Reading antibody substitutions against a Bacillus DUF2642 protein

The target was a DUF2642 domain-containing protein from Bacillus, and the binder was an antibody Fv. The site was a patch of strands, together with a short serine-asparagine loop that joins two of them. Nothing here rests on binding measurements; every structure and every effect was predicted.

Target sequence: MSNEQVNLFSIIDAYVYQSFSSIIGEMVVVQTTQGSLRGVLKTVMPDHLVVEISNRPFYIRTTEVVWVSPE

Starting Fv: VH: QVQLQESGPGLVKPSETLSLTCSISGVSIRGYILSWIRQSPGKGLEWIGYILQSGRTKYNPSLKSRLTISVDTSKNQFSLKITSVTAADTAVYYCASDSVFDDDYGDYWGQGTPVTVSS VL: EIVLTQSPATLSVSPGGRASLSCRASQSVEDFLSWYQQKPGQAPRLVIYGASKRATDISPRFSGSRSGTDFNLTISRMQSGDFAVYFCQQTFQNPETFGQGTKLEIK

Predicted structure:
């Protein structure tokens, strides 16, 4: 990947970030484009989520998230 | 009661393939992480790798070129293969599953099965 | 790879006493550190996960703590069943790694 292409990305999905921040620390189901995951929502960043599954961090790109539902 | 049990040959010749199966009983697999760990007197506990029910794997880089972990959800089993074994692969092999969906966190380990690599 | 250095190698404690076991990670593992108890001829048993959370059915006499990359397991009011080898494990980064163990023995 060229460094010039990296410089063109400046848009952050603030709605996704804001919507998920209130459920940090809860057990959630995350539906991704590749399947669903269940774990504790640990971190919400503009470009990824961190879900703790079996005492391990799983990093999920926000572009791969279809929906998140607290249990 | 969830129980894990390793099975497979206890003696493997050098250069051949070590092959183990972990059978899970008590309930359908609810854990997301199905792991293999081995233990030897010289090297202690060594993480081999894990597999998710989706089939996605993570392998210890030191073993990756010789290693295959697979899951058969219809048989409630997952397996380990290590090709081209040497004496360094002699160890007690454990399978383990991290659950839980709705309960307190715990893990489940098999009893362990000794595997010796010797001519 | 992340190296976990446990100390001491052997710790002698009188029954009813208090044990403190150390595990130092060579780099940050956040809270993704577990402690296991292993008795001879048995598989390891999880006692602490997430640095400080007790696993199911583990006595409150076991507690874990973290300061940066330094982790401690404390066992109060030692009972006969607590004398074993203890391992720390990090699950933050591939490859997952274990410490070399601390043998906790009767004084």
């Amino acid at each position: 990947m060229s460094n010039e292409q990296v410089n063109l990305f400046s848009i952050i999905d603030a709605y996704v970030y804001q919507s998920f921040s209130s459920i940090i620390g809860e057990m959630v189901v995350v539906q991704t484009t590749q399947g669903s995951l269940r774990g504790v929502l640990k971190t919400v960043m503009p470009d990824h989520l961190v879900v703790e599954i079996s005492n391990r961090p799983f990093y999920i790109r926000t572009t791969e998230v279809v929906w998140v539902s607290p249990e | 009661q969830v129980q894990l049990q390793e099975s497979g040959p206890g003696l493997v010749k050098p250069s051949e393939t070590l092959s183990l199966t972990c059978s899970i009983s008590g309930v359908s697999i609810r854990g997301y992480i199905l792991s293999w760990i081995r233990q030897s007197p010289g090297k202690g506990l060594e993480w081999i790798g894990y597999i998710l029910q989706s089939g996605r794997t993570k392998y210890n880089p030191s073993l990756k070129s010789r290693l295959t972990i697979s899951v058969d959800t219809s048989k409630n089993q997952f397996s380990l293969k290590i090709t081209s074994v040497t004496a360094a692969d002699t160890a007690v092999y454990y399978c383990a599953s991290d659950s839980v969906f709705d309960d307190d966190y715990g893990d489940y380990w098999g009893q362990g099965t000794p595997v010796t690599v010797s001519s | 790879e992340i190296v976990l250095t446990q100390s001491p190698a052997t710790l002698s404690v009188s029954p009813g006493g208090r044990a403190s076991l150390s595990c130092r990670a060579s780099q940050s593992v956040e809270d993704f550190l577990s402690w296991y108890q292993q008795k001879p001829g048995q598989a390891p048993r999880l006692v602490i996960y997430g640095a400080s959370k007790r696993a199911t059915d583990i006595s409150p006499r076991f507690s874990g703590s973290r300061s940066g990359t330094d982790f401690n397991l404390t066992i109060s009011r030692m009972q006969s069943g607590d004398f074993a080898v203890y391992f720390c494990q990090q699950t933050f980064q591939n490859p997952e790694t274990f410490g070399q163990g601390t043998k906790l023995e009767i004084k």

Numbering runs sequentially along each chain, without an antibody scheme, and binder residues carry a VH or VL label. Each mutant was made from the best design so far, called the baseline, and compared with it.

The first mutant, VL F32Y, was a predicted regression from the baseline. The original CDR-L1 phenylalanine lay against target K42, E52, N55, R56 and P57. Tyrosine adds only a hydroxyl, but the mutant could not be placed reliably on the target, so there were no new contacts to explain the loss. The starting design stayed.

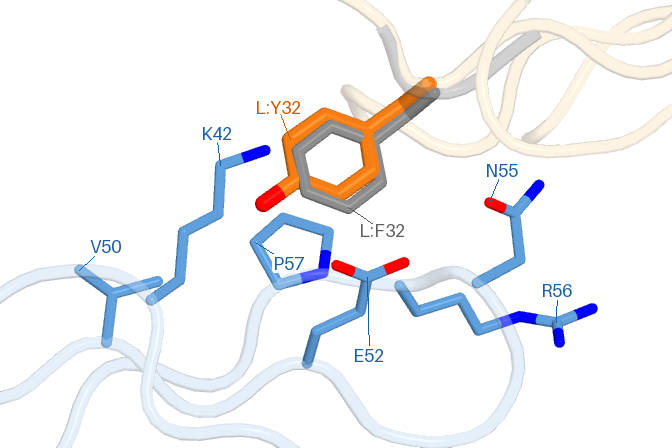
VL F32Y laid onto the earlier pose, with the old side chain gray, the new one orange, and target K42, V50, E52, N55, R56 and P57 blue. Here and below, any dashes link polar atoms that lie close in one sampled model; the text counts only contacts that most of the models share.

With VH D102N, VH Y105R and VL L33F in the binder, predicted affinity held. The asparagine gave up a salt bridge to target R38 but also removed a negative charge near target E71, which may have compensated. The arginine only grazed target E52, S54 and N55, where tyrosine had hydrogen bonded to the S54 backbone. VL position 33 stayed marginal, and none of these was kept.

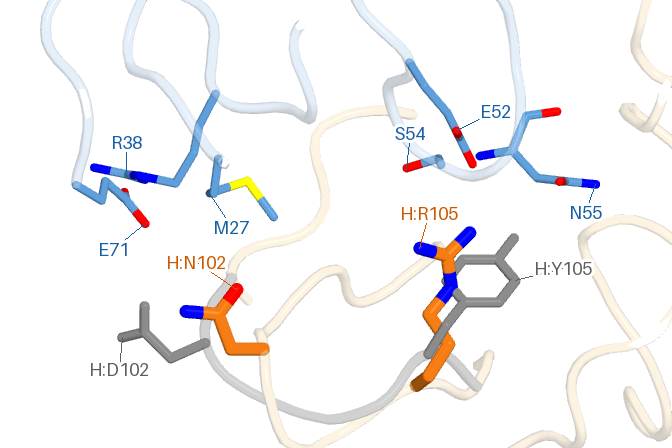
VH Y105R and VH D102N with target M27, R38, E52, S54, N55 and E71.

For the mutant carrying VL S34D, VL Y49F and VL F92L, modelled engagement faded sharply. In the baseline, VL S34 hydrogen bonded to target N55, VL Y49 rested on that same asparagine, and VL F92 covered target P57. No dependable pose emerged for the mutant. Burying a carboxylate beside target N55 could have been costly, but the three effects could not be separated.

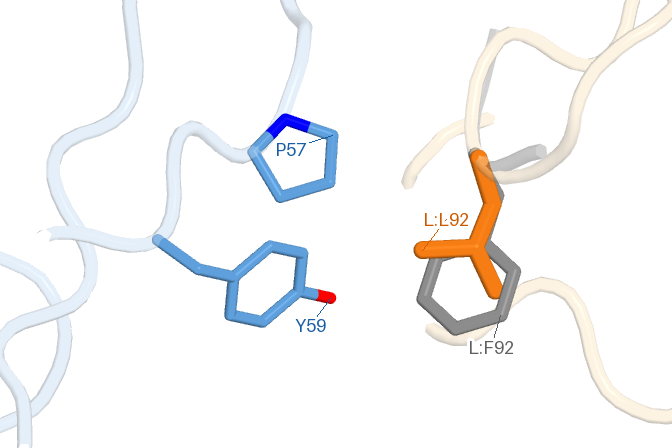
VL F92L laid onto the earlier pose, beside target P57 and Y59.

Following VH V100D and VL F32Y, the target was predicted to be bound better than by the baseline. VL Y32 hydrogen bonded to target E52 and retained the ring's contacts with E52, N55, R56 and P57, though not K42. VH position 100 went from brushing target R38 to brushing target M27. Since the tyrosine alone had done worse, the aspartate made the difference in this background, although its slight contact did not show why. Both substitutions were carried forward.

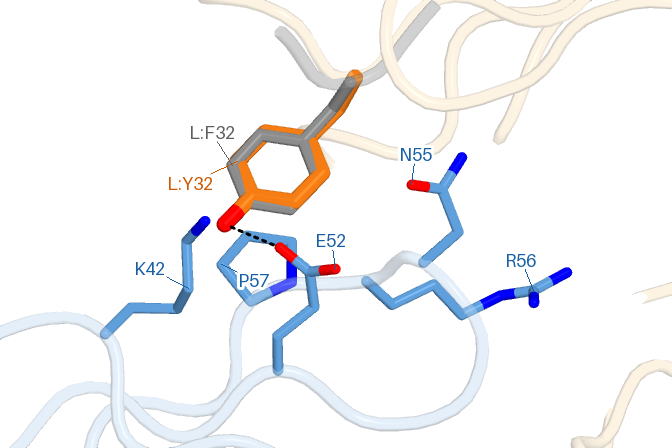
VL F32Y with target K42, E52, N55, R56 and P57.

Swapped into this baseline, VH Y50F, VH S99D and VH Y105H did not appreciably alter predicted binding. VH F50 settled against target R56 and F58, which the tyrosine had only skimmed. Neither VH D99 nor VH H105 held a consistent contact, and VH D98 lost a hydrogen bond to target S54. Gains and losses may have cancelled, and the baseline stayed.

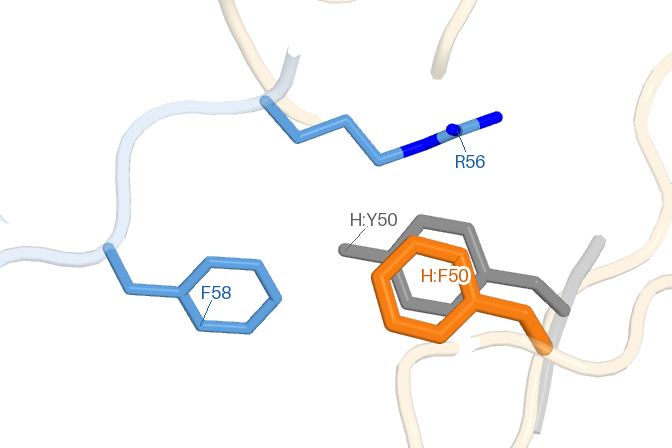
VH Y50F with target R56 and F58.

The VH G31N mutant looked neither better nor worse than the baseline in the predictions. The CDR-H1 glycine had made no lasting contact, whereas asparagine reached target R38. Touching a long, flexible side chain may be worth little, and the substitution was dropped.

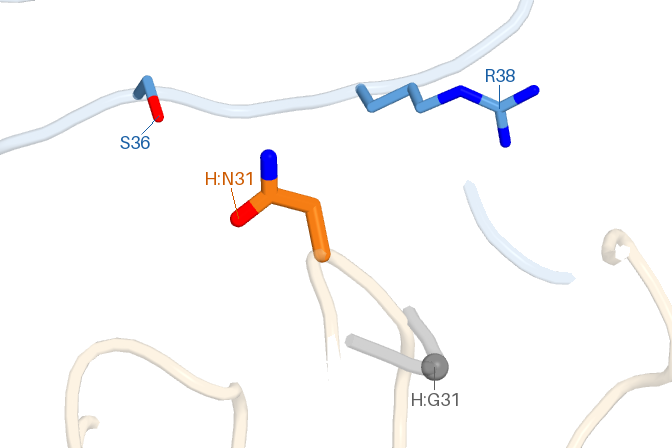
VH G31N with target S36 and R38, the old binder laid onto the new pose.

VH I33V with VL T91N was a computed step down from the baseline. The isoleucine had spanned target I53, S54, R56 and F58. Valine, one carbon smaller, lost the hydrophobic members of that group, I53 and F58. VL N91 preserved the threonine's hydrogen bond to the target N55 backbone and its contact with target R56. Elsewhere, the hydrogen bonds from VH D98 to target S54 and from VL S34 to target N55 disappeared. Poorer hydrophobic packing was a plausible cause, though neither substitution was tried alone.

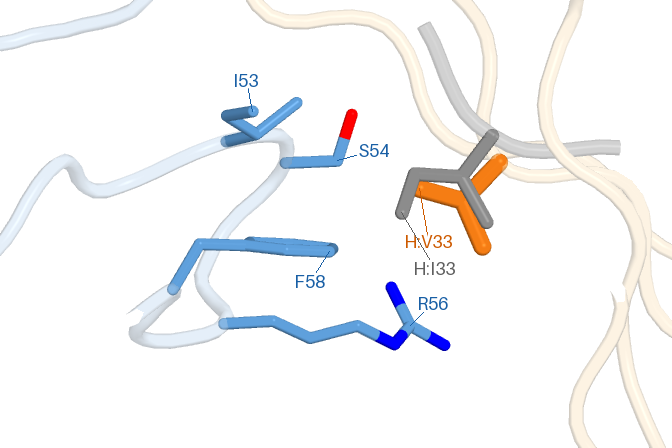
VH I33V with target I53, S54, R56 and F58.

When VH I33Q, VH D98E and VL T91Y went into the binder, predicted affinity fell steeply. All three original residues had touched target R56, VH D98 through a salt bridge, and together they also held target S54 and N55. The mutant gave no trustworthy pose. A polar group in place of isoleucine, a longer acid and a much bulkier ring could each have disturbed this close fit.

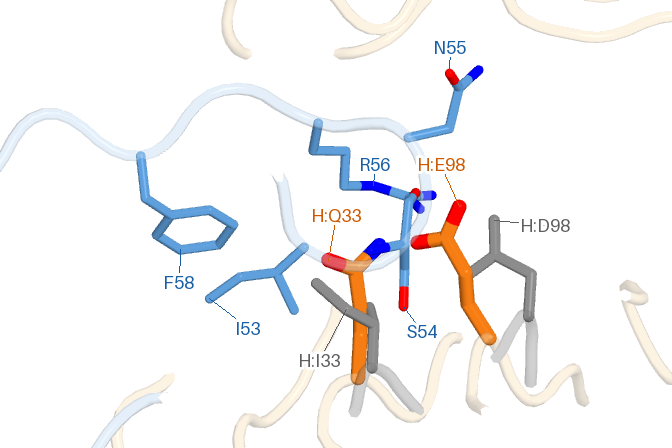
VH I33Q and VH D98E laid onto the earlier pose, with target I53, S54, N55, R56 and F58.

Modelled engagement remained steady for VH S35I with VL F92W. VH position 35 was at the edge of contact with target R56 with either side chain. The tryptophan leaned on target P57, which phenylalanine only grazed in this baseline, and VH Y50 gained contact with target R56. The extra packing brought no clear benefit, so the pair was left behind.

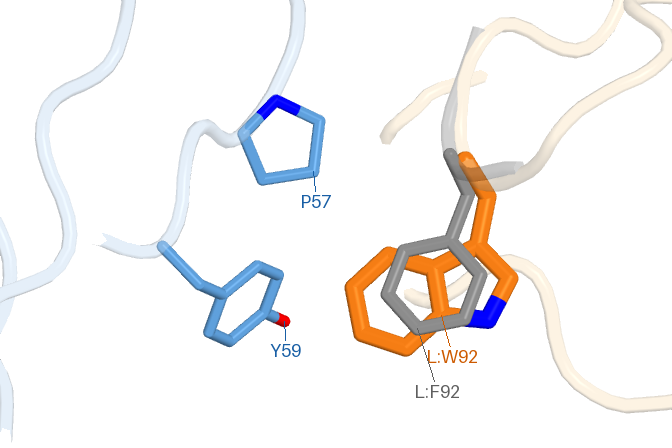
VL F92W with target P57 and Y59.

After VH Y32R and VH L52T, the target was expected to be bound about as well as before. The arginine abandoned the tyrosine's contacts with target R38 and I53, perhaps because of the nearby positive charge, while threonine still reached target F58. VH Q53 picked up target I53 and a hydrogen bond to the target R38 backbone, which may have covered the loss. The baseline was unchanged.

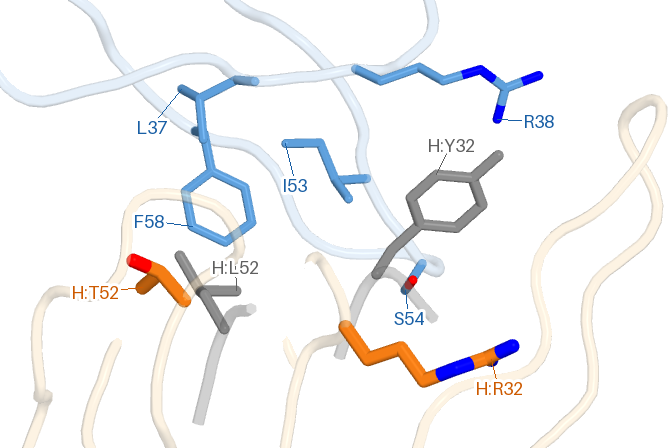
VH L52T and VH Y32R with target L37, R38, I53, S54 and F58.

Introduced on its own, VL E96G severely impaired predicted binding. This CDR-L3 glutamate had both lain against target R56 and formed a salt bridge with it. Glycine can do neither, and the mutant had no convincing placement on the target. This was the cleanest evidence that the arginine's acidic partner mattered, although glycine might also have loosened the loop.

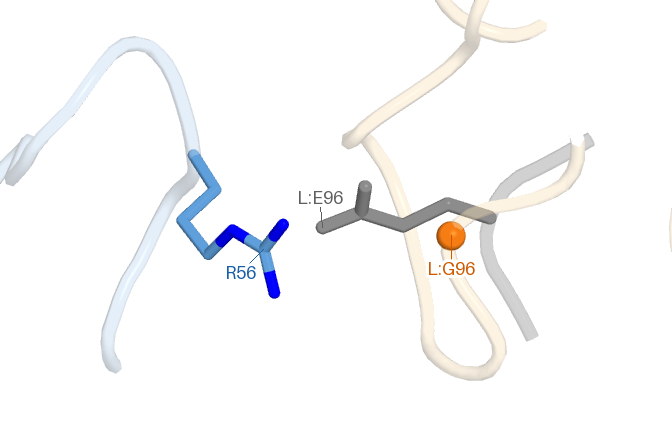
VL E96G with target R56.

The VH R56I mutant looked like a better binder than the baseline in the predictions. This CDR-H2 arginine, which shares its number with the target's by coincidence, had made no stable contact. Isoleucine packed against target L37, suggesting that a branched hydrocarbon suited this spot better than a flexible cation. VH Y50 also gained contact with target R56, while VH L52 stopped packing against target F58 and VH D98 against target S54. The substitution joined the baseline.

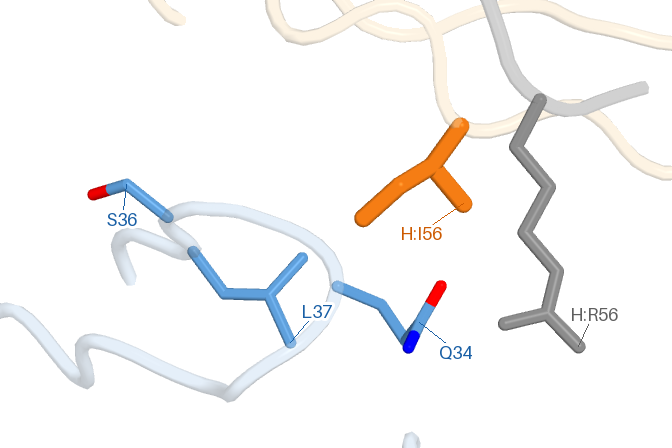
VH R56I with target Q34, S36 and L37.

VH G31N with VH Y105L amounted to no predicted change from the baseline. The asparagine again met target R38 without evident benefit. VH Y105 had been touching target S54 and N55 and hydrogen bonding to the S54 backbone, and leucine kept none of that. Those tyrosine contacts therefore seemed dispensable, but the pair was not adopted.

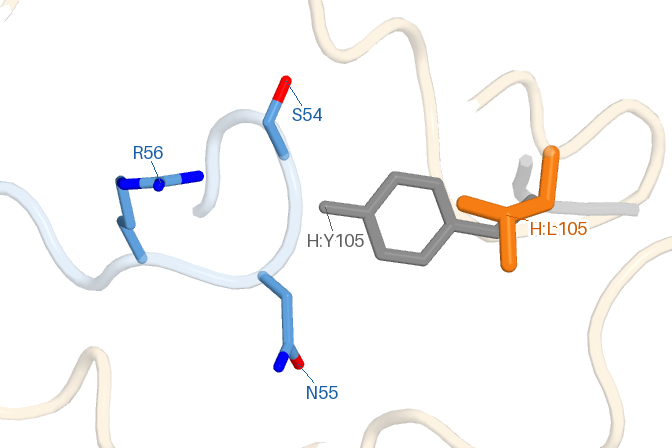
VH Y105L with target S54, N55 and R56.

With VH D104E in the binder, computed affinity stayed level. Neither acid made a persistent contact with the target, so lengthening this CDR-H3 side chain while keeping its charge presumably changed little. The aspartate remained.

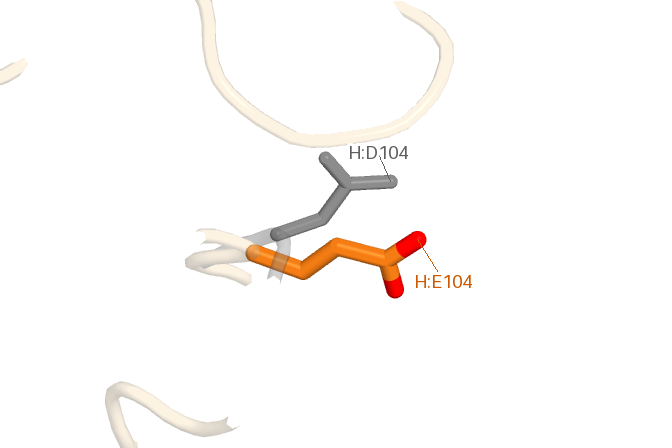
VH D104E, with no target residue near enough to be drawn.

For VH S99G, VH Y105L and VH G106H together, modelled engagement intensified. The direct contacts did not explain it: VH G99 skimmed target S54 as serine had, VH L105 touched S54 without the tyrosine's hydrogen bond, and VH H106 found no regular partner. The gains appeared in the other chain, where the VL G50 backbone and VL T91 formed hydrogen bonds to target N55, and VL F92 closed on target P57. A reshaped CDR-H3 may have let VL seat better. No single substitution could be credited, and all three were carried forward.

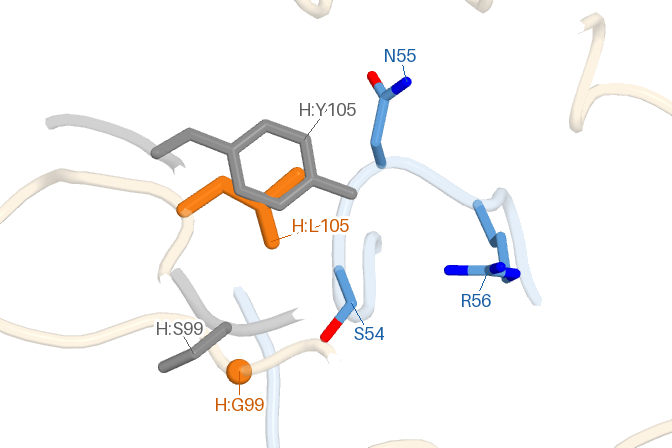
VH Y105L and VH S99G with target S54, N55 and R56.

Following VH D98N, VH L105I and VL Y32V, the target was predicted to be bound far worse than by the baseline. VH N98 kept its backbone hydrogen bond to target S54 but, being neutral, lost the salt bridge to target R56. VL V32 reached only target N55, where the ring had also covered E52, R56 and P57. VH I105 touched target S54 just as leucine had, so the missing charge and missing ring were the likelier causes.

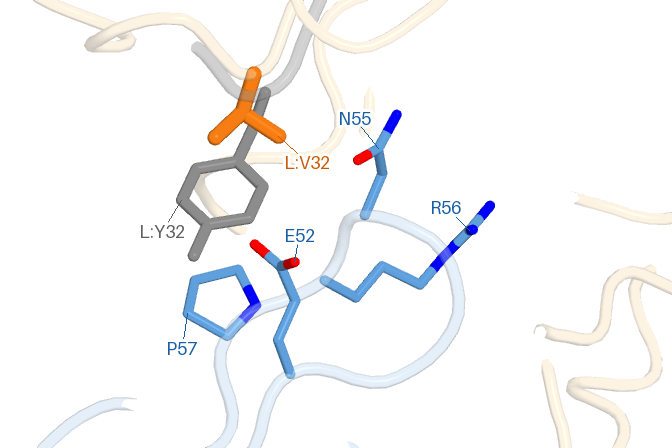
VL Y32V with target E52, N55, R56 and P57.

Swapped into the baseline, VH G99N, VH D100S and VL E30L weakened predicted binding. By this stage VH D100 was hydrogen bonding to target R38 through its own backbone, and also to the backbone of target S54. Serine retained only the latter bond. VH position 99 stayed peripheral, and VL L30 lost a faint contact with target Y59. A shift in CDR-H3 was a possible explanation, since the lost bond had come from the main chain.

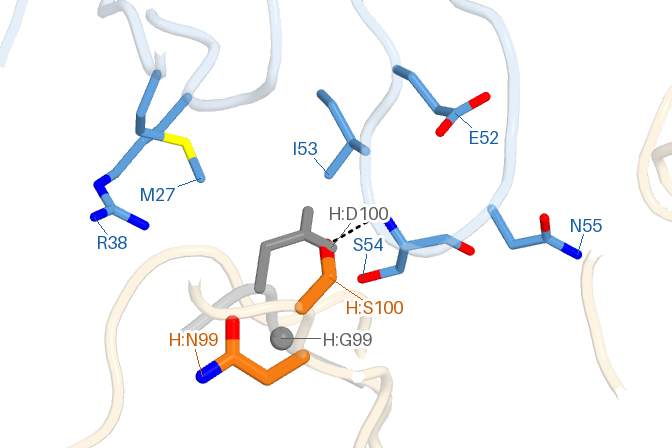
VH D100S and VH G99N with target M27, R38, E52, I53, S54 and N55.

The mutant with VH I33L, VH G99K and VH D100S looked like a worse binder than the baseline in the predictions. Leucine, like valine earlier, missed target I53 and F58, hinting that shape mattered here as well as hydrophobicity. VH S100 lost the aspartate's hydrogen bonds, and VH K99 found no steady partner. VL S34, VL G50 and VL T91 also lost hydrogen bonds to target N55, so the disturbance extended across both chains.

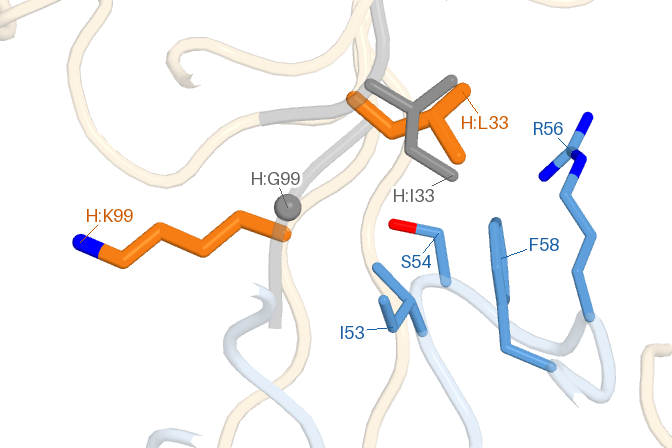
VH I33L and VH G99K with target I53, S54, R56 and F58.

The best design overall carried VH R56I, VH S99G, VH V100D, VH Y105L, VH G106H and VL F32Y. It was predicted to bind far better than the starting Fv, with moderate confidence in the modelled interface.

Final Fv: VH: QVQLQESGPGLVKPSETLSLTCSISGVSIRGYILSWIRQSPGKGLEWIGYILQSGITKYNPSLKSRLTISVDTSKNQFSLKITSVTAADTAVYYCASDGDFDDDLHDYWGQGTPVTVSS VL: EIVLTQSPATLSVSPGGRASLSCRASQSVEDYLSWYQQKPGQAPRLVIYGASKRATDISPRFSGSRSGTDFNLTISRMQSGDFAVYFCQQTFQNPETFGQGTKLEIK

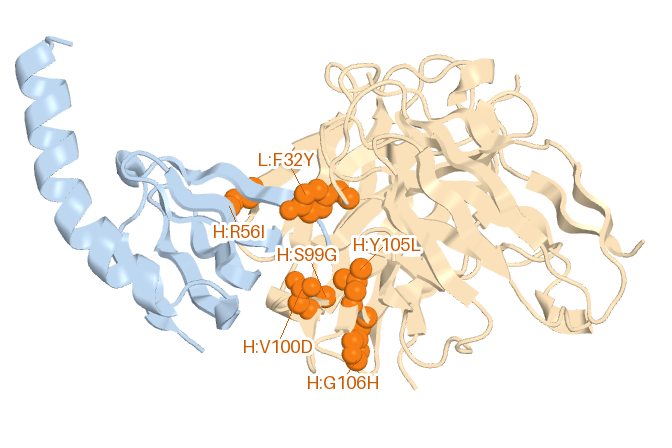
The whole final complex, with the target pale blue, the binder pale orange and the side chains that differ from the start as orange spheres.

What the predictions favored was a close grip on target S54, N55 and R56. For the arginine, that meant acids at VH 98 and VL 96, with the strongest evidence for the VL glutamate. For the asparagine, it meant small hydrogen-bonding partners in VL S34, VL T91 and the VL G50 backbone, beside an aromatic ring at VL 32. Tyrosine there came out ahead only together with VH D100, which in the final model linked target R38 and S54. On the neighboring strands, the predictions favored isoleucine at VH 33 for target I53 and F58, and at VH 56 for target L37.

They argued against removing either acid from target R56, placing charge or bulk around target N55, shrinking VL 32, or replacing VH I33 or VH D100, although most of those warnings came from combined substitutions. VH 31, 104 and 105 tolerated the residues tried, and merely adding a contact at the edge of the site was often not enough to improve predicted binding.